The starting design is a 92-residue helical minibinder, and the prediction cannot place it on its target with any confidence. That target is the protein GrpE, or possibly one domain of it. Every structure and ranking here comes from computation, and none has been measured in a lab.

Target sequence: MVQKKKSPKEILAERDKYLAGWQRAQADYVNLQKEMEENRSKYAAYAKQDILEEILPIIDHFEEGLKHIPKDQKKESWITGIEHIKKQLDDFCGRQGLESFGKKGDEFDPEKHEALSQEENDKMEGKVIKVVKKGYIRGEKVIRPAQVVVGSKAKKK

Starting binder: SFREFIEELLSIILRYLAKAIRNGHKELQEKAYEYLVEILEEIMDREIRKLLRRLIKAYRRGDPEETEKLADEIMEIIERRSRRRRRRRRRR

Backbone model:
Amino acid sequence: MVQKKKSPKEILAERDKYLAGWQRAQADYVNLQKEMEENRSKYAAYAKQDILEEILPIIDHFEEGLKHIPKDQKKESWITGIEHIKKQLDDFCGRQGLESFGKKGDEFDPEKHEALSQEENDKMEGKVIKVVKKGYIRGEKVIRPAQVVVGSKAKKK
Amino acid sequence: SFREFIEELLSIILRYLAKAIRNGHKELQEKAYEYLVEILEEIMDREIRKLLRRLIKAYRRGDPEETEKLADEIMEIIERRSRRRRRRRRRR
């Protein structure tokens, strides 16, 4: 088997082919890096939202615990300290764009509320009678719906 | 950044735990502990993650002095980094 000696023209053509291949690989690498960074930013935003959802039960626990502190104990320094820490958590969540919603008298909205039950109440038909857990919204996205009891029309005899 | 988000949240929960320990409020301690266990996987900083693992072990074996000491150590690291970032921004 005889190997053919490459002409100068053939050598230059091979160089140009490898150069074009190298340039394409470099462009692909840059494009992949861009895609990875864009995906990283998107995943970080989703992870932040997931974490905010996971801390909502802690906020609920703080609120319930602080509600049940006897009035004569509210001036103790450790209680005041816990209230300050709760405020720091609220401020932290607020800086992340997290806002609470849900109060008695609100019109029921299936985009924002989860009806746990209905109670007969002609005056409050289609309205929130009781809030079991507050809802949370971040921008336009409902992170957790408010868990509520909704009034329904009383049935006559 | 996500690191700063996690570290700020961690600092808040640790301060809550330390206050609950000082005042013997066990239910609040247990809630803080449960969250610290869950957040451990989200911590990217090796030094903070190592200290938090030690804190979790100290809490599980019922050592409130060591638990509080480790909480303070982690919070100091986070605060020191936060002060450095504020100084850099002002020098712009």
């Amino acid at each position: 088997m005889v190997q053919k000696k490459k002409s100068p023209k053939e050598i230059l053509a091979e160089r140009d082919k490898y150069l074009a291949g190298w340039q394409r690989a470099q462009a692909d690498y840059v494009n992949l890096q861009k895609e990875m960074e864009e995906n990283r930013s998107k995943y970080a935003a989703y992870a932040k939202q997931d974490i905010l959802e996971e801390i909502l039960p802690i906020i609920d626990h703080f609120e319930e615990g602080l509600k049940h502190i006897p009035k004569d104990q509210k001036k103790e320094s450790w209680i005041t300290g816990i209230e300050h820490i709760k405020k720091q958590l609220d401020d932290f969540c607020g800086r992340q764009g997290l806002e609470s919603f849900g109060k008695k008298g609100d019109e029921f909205d299936p985009e924002k509320h989860e009806a746990l039950s209905q109670e007969e109440n002609d005056k409050m038909e289609g309205k929130v009678i009781k809030v079991v857990k507050k809802g949370y919204i971040r921008g336009e996205k409902v992170i957790r719906p408010a868990q509520v009891v909704v009034g329904s029309k009383a049935k006559k005899k | 950044s996500f690191r700063e988000f996690i570290e700020e949240l961690l600092s808040i929960i640790l301060r809550y735990l330390a206050k609950a320990i000082r005042n013997g409020h066990k239910e609040l301690q247990e809630k803080a502990y449960e969250y610290l266990v869950e957040i451990l996987e989200e911590i990217m900083d090796r030094e903070i993650r190592k200290l938090l693992r030690r804190l979790i072990k100290a809490y599980r074996r019922g050592d409130p002095e060591e638990t509080e000491k480790l909480a303070d150590e982690i919070m100091e690291i986070i605060e020191r980094r936060s002060r450095r970032r504020r100084r850099r921004r002002r020098r712009r």

What does reversing a charge in the binder's first helix, Glu8→Lys, do? The candidate ranks lower than the starting design. Neither has a reliable pose, so contacts cannot explain the difference.

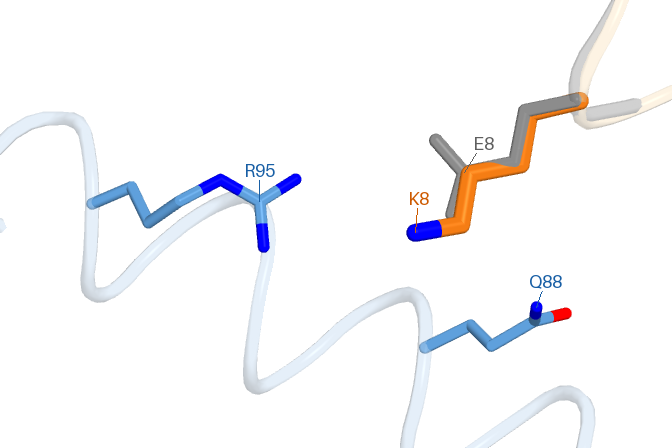
Glu8→Lys near target Gln88 and Arg95, with the old binder laid onto the new pose, the old side chain gray, the new one orange and target residues blue. These views use one predicted model apiece and draw its polar contacts as dashes; some don't hold up in repeat predictions, and the text doesn't count them.

How about Phe5→Ile + Asn23→Gly, in the first helix and the following loop? This pair also ranks lower. It removes an aromatic ring and may loosen the loop, but the binder's placement remains uncertain and neither substitution can be singled out.

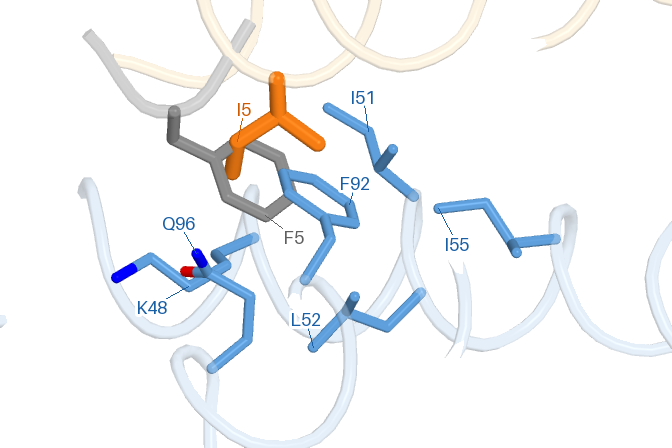
Phe5→Ile among target Lys48, Ile51, Leu52, Ile55, Phe92 and Gln96.

Does Lys31→Gln, which removes a charge from the second helix, matter? The ranking stays about level. There is still no trustworthy pose to interpret, and the starting design remains the incumbent.

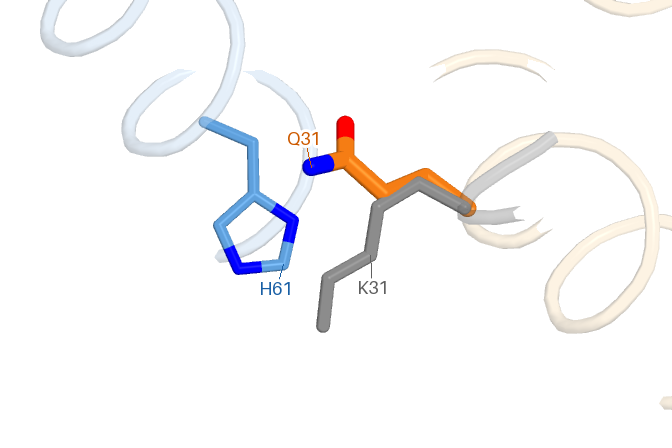
Lys31→Gln beside target His61.

What happens with Tyr16→Leu in the first helix? It ranks higher and becomes the incumbent. The binder now takes a definite position, with Leu16 resting against target Phe62. A smaller, wholly nonpolar side chain may fit this greasy surface better than tyrosine's ring and hydroxyl.

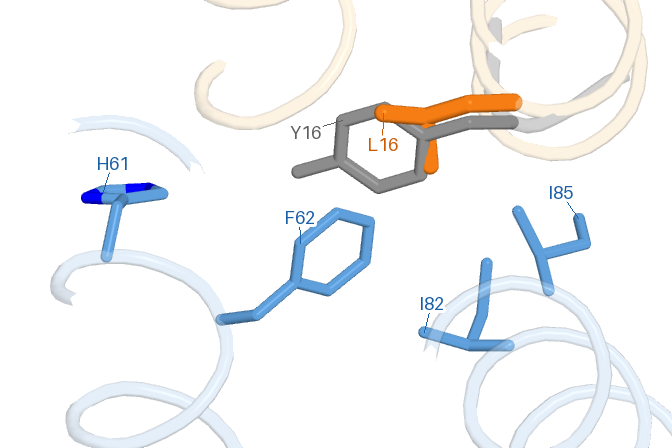
Tyr16→Leu near target His61, Phe62, Ile82 and Ile85.

Is the isomer, Leu16→Ile, any different? It ranks about the same, so leucine stays. Isoleucine keeps target Phe62 and adds Ile85, while binder Leu28 settles against target His61 and Phe62. Either aliphatic shape seems acceptable, and extra contacts need not lift a ranking.

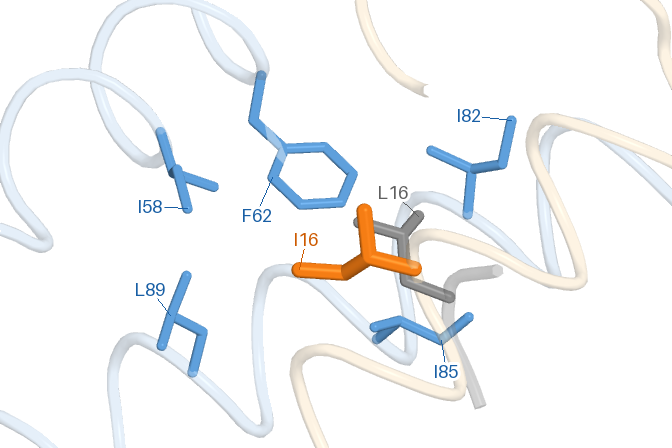
Leu16→Ile among target Ile58, Phe62, Ile82, Ile85 and Leu89.

What about a charge reversal in the second helix, Glu42→Arg? The candidate ranks higher and is carried forward. Arginine lies against target Ile51, as glutamate did, and adds a salt bridge to Glu54. Offering a positive charge to an acidic neighbor is the likely benefit.

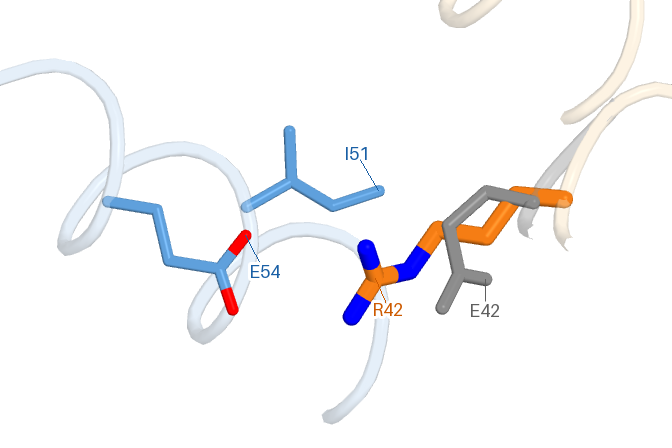
Glu42→Arg beside target Ile51 and Glu54.

How does Leu9→Ala in the first helix fare? It ranks far lower. Leucine touches both Ile55 and Phe92 on the target, whereas alanine reaches only Phe92. The short side chain probably leaves a hydrophobic gap, and a contact gained between binder Leu28 and target Phe62 does not compensate.

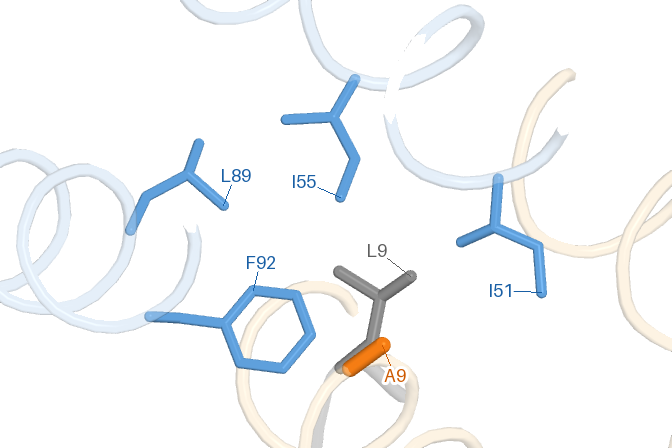
Leu9→Ala among target Ile51, Ile55, Leu89 and Phe92.

And two nonpolar swaps in that helix, Phe5→Leu + Ile12→Met? Together they rank far lower, and the pose becomes uncertain. In the incumbent, Phe5 nestles among target Lys48, Ile51, Leu52, Phe92 and Gln96, while Ile12 meets Leu89 and Phe92. Shape appears to matter along with greasiness, though either substitution could be responsible.

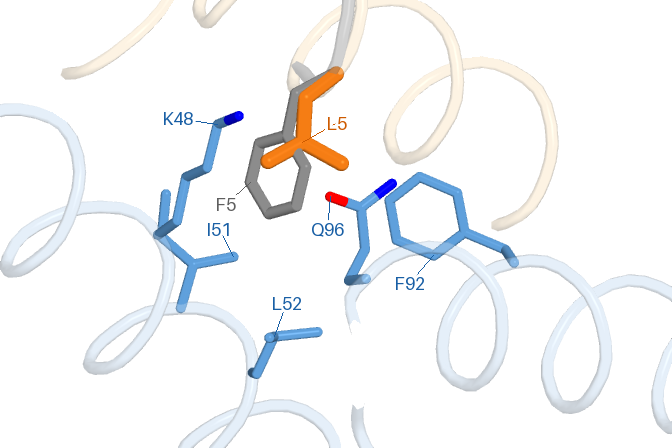
Phe5→Leu, laid onto the earlier design's pose, near target Lys48, Ile51, Leu52, Phe92 and Gln96.

What does Leu28→His do in the binder's loop? It ranks higher, giving a new incumbent. Leucine only grazed target His61 and Phe62; histidine sits against both and hydrogen-bonds to His61. A polar ring plausibly suits this partly polar spot. Elsewhere, binder Leu16 gains target Ile85, and binder Lys31 replaces Tyr35 against target Ile58.

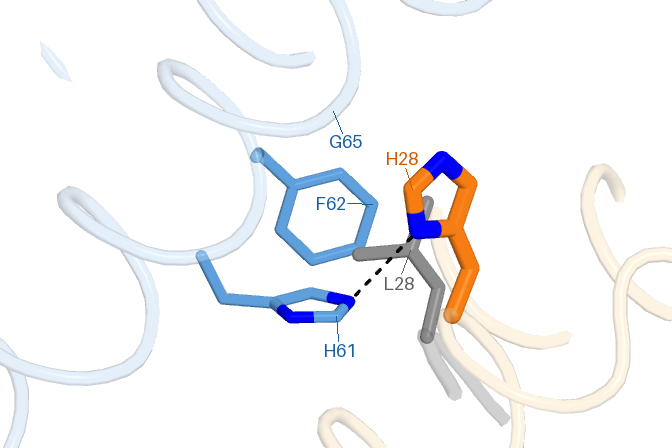
Leu28→His near target His61, Phe62 and Gly65.

Where does Arg15→Lys + His25→Arg, in the first helix and loop, land? Far lower than the incumbent. Lysine still touches target Ile85 but loses arginine's hydrogen bond to Gln88. Position 25 stays against target Trp78, while binder His28 loses its bond to His61 and binder Tyr35 regains Ile58. The lost bonds may contribute, but this pair cannot apportion the blame.

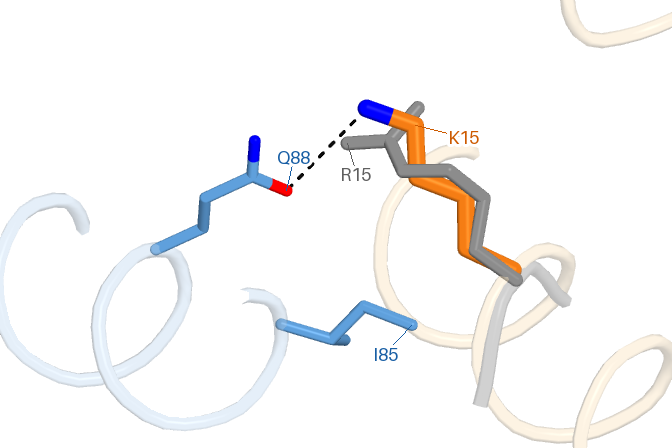
Arg15→Lys beside target Ile85 and Gln88.

What if the pairing is Lys19→Ile + His25→Arg? This candidate ranks lower. In the first helix, Ile19 keeps lysine's contacts with target Ile82 and Ile85 and adds Gly81. Arg25 keeps target Trp78 and forms a salt bridge with Glu76, while target Ile58 trades binder Lys31 for Tyr35. These mostly attractive changes do not explain the decline.

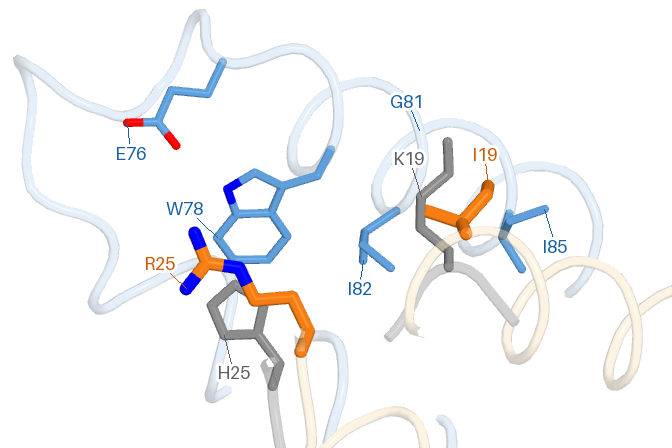
Lys19→Ile + His25→Arg near target Glu76, Trp78, Gly81, Ile82 and Ile85.

What does His25→Arg do alone? It ranks far lower. Histidine lies against target Trp78, whereas the arginine version has no dependable pose. The compact ring may suit tryptophan better than a long, charged chain does. This substitution could account for both preceding losses, so neither establishes that its partner is harmful.

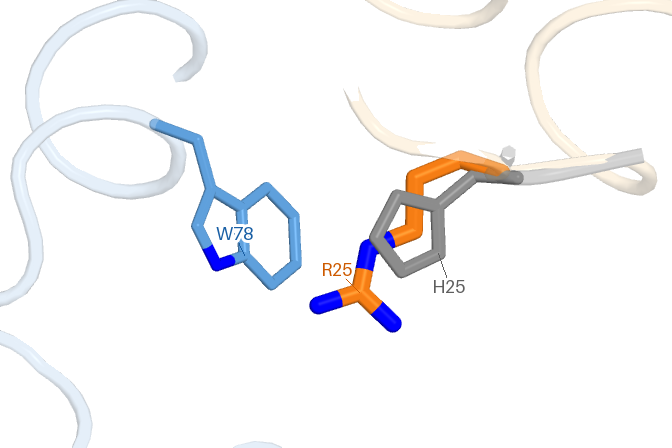
His25→Arg, laid onto the earlier design's pose, beside target Trp78.

How does Ile13→Gln + Lys31→Glu, one in each helix, turn out? The pair ranks far lower and can no longer be placed reliably. In the incumbent, Ile13 just brushes target Ile55 and Ile58, and Lys31 leans on Ile58 and His61. Added polarity or negative charge could disturb the interface or the binder's fold, but the effects are not separated.

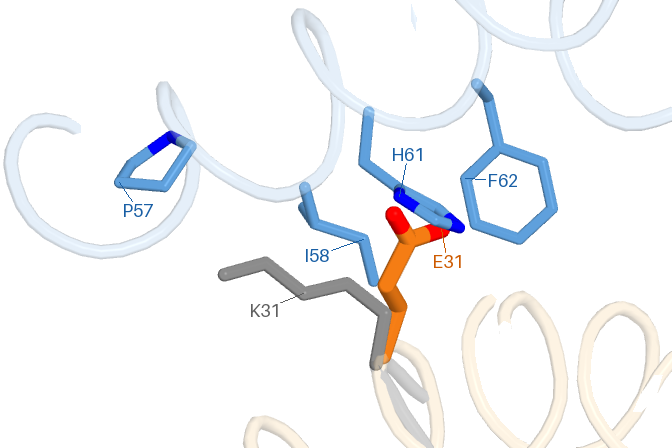
Lys31→Glu, laid onto the earlier design's pose, near target Pro57, Ile58, His61 and Phe62.

What comes of two loop substitutions, Asn23→Pro + Gln29→Phe? The candidate ranks higher, and both are kept. Gln29 had no consistent partner, but Phe29 reaches target Phe62, Gly65, Leu66, Ile69, Trp78 and Ile82. Pro23 gives up asparagine's contact with Trp78. Filling that hydrophobic patch is a plausible explanation, although proline may also help by stiffening the loop.

The surroundings shift too. Binder His28 leaves target Phe62, loses its hydrogen bond to His61 and picks up Ile69. Binder Phe2 and Ala32 gain target Ala44 and His61 respectively, and binder Lys31 releases Ile58.

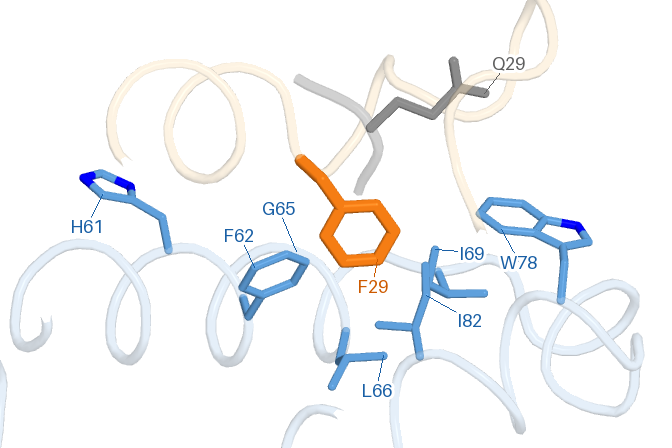
Gln29→Phe, with the old binder laid onto the new pose, among target His61, Phe62, Gly65, Leu66, Ile69, Trp78 and Ile82.

What about Phe2→Leu at the start of the first helix? It ranks lower. Phenylalanine spans target Ala44, Ala47, Lys48 and Ile51, while leucine keeps only the alanines, suggesting that the ring's reach is useful. Farther away, target Phe62 exchanges binder Tyr33 for Ala20.

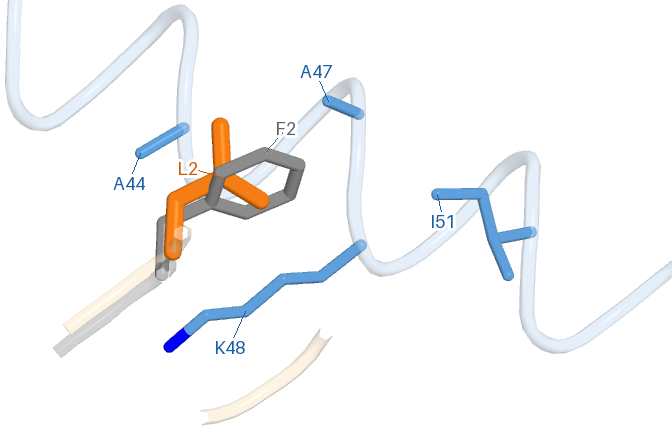
Phe2→Leu near target Ala44, Ala47, Lys48 and Ile51.

Does Leu36→Ile in the second helix change anything? Yes, the candidate ranks lower. Both isomers touch target Ile58 and Phe62, but binder Tyr33 and Ile39 lose their contacts with that pair, while binder Ile13 and Ile43 gain target contacts. Branching nearer the backbone may unsettle the neighboring packing.

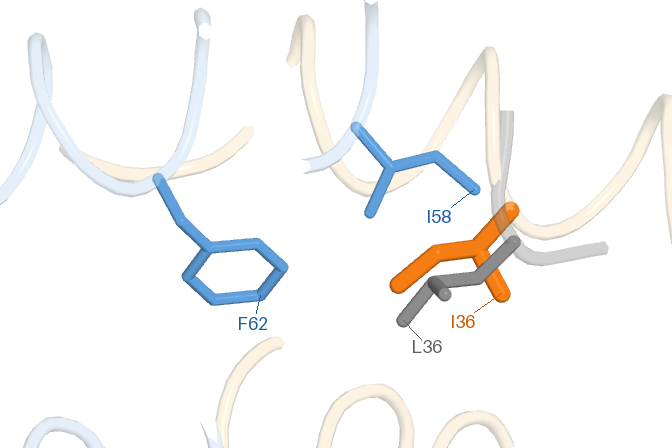
Leu36→Ile beside target Ile58 and Phe62.

How does Lys19→Ile + His25→Arg fare on the present incumbent? Again it ranks lower. Ile19 keeps target Ile82 and gains Trp78 and Gly81, but loses Ile85. Arg25 touches Trp78 without the hydrogen bond that histidine now makes there. That fits a preference for histidine, though Ile19's share is unknown.

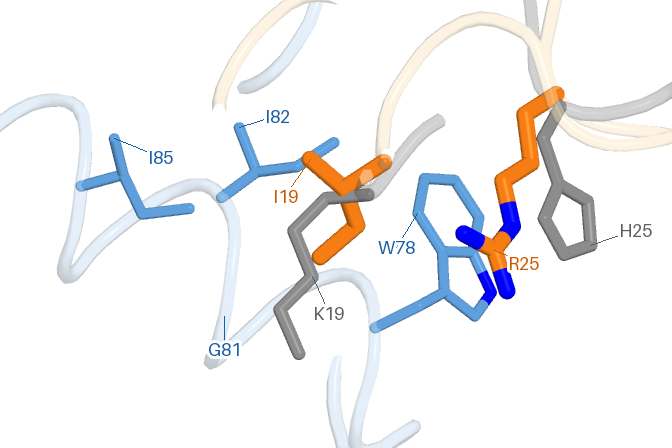
Lys19→Ile + His25→Arg near target Trp78, Gly81, Ile82 and Ile85.

What is the effect of Tyr35→Ser in the second helix? It ranks far lower. Tyrosine covers target Pro57, Ile58 and His61; serine keeps Ile58 and hydrogen-bonds to His61, as does the backbone of binder Lys31. The new bonds apparently cannot replace the ring's broad surface.

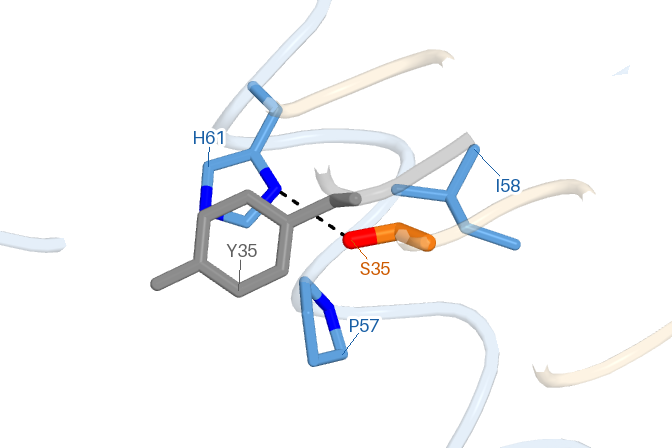
Tyr35→Ser beside target Pro57, Ile58 and His61.

The best design overall carries Tyr16→Leu + Asn23→Pro + Leu28→His + Gln29→Phe + Glu42→Arg. It ranks far higher than the start, and its interface is predicted with confidence.

Final binder: SFREFIEELLSIILRLLAKAIRPGHKEHFEKAYEYLVEILERIMDREIRKLLRRLIKAYRRGDPEETEKLADEIMEIIERRSRRRRRRRRRR

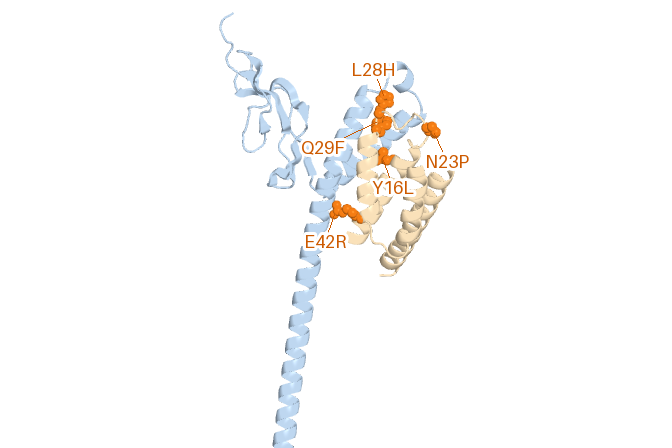
The whole final complex, with the target pale blue, the binder pale orange and side chains that differ from the start as orange spheres.

For this target, the predictions favor a long, closely fitted hydrophobic face. On the binder's first helix, that means aromatic Phe2 and Phe5 near target Ile51, Leu9 and Ile12 against target Phe92, and leucine or isoleucine at 16 against target Phe62. On the second, Tyr35 and Leu36 cover the target from Pro57 to Phe62. In the loop, Phe29, introduced with Pro23, occupies the patch between target Phe62 and Trp78. The evidence for positions 5, 12 and 29 comes only from paired substitutions.

Around that face, the predictions favor histidines at binder positions 25 and 28, and Arg42 opposite target Asp50 and Glu54. Binder Glu8 pairs with target Arg95, and binder Arg15 bonds to target Gln88. The predictions argue against shrinking positions 2, 9 or 35, and against lysine at 8, tyrosine at 16, arginine at 25 or isoleucine at 36. A new hydrogen bond or salt bridge is not expected to improve binding if it comes at the cost of a well-fitted side chain.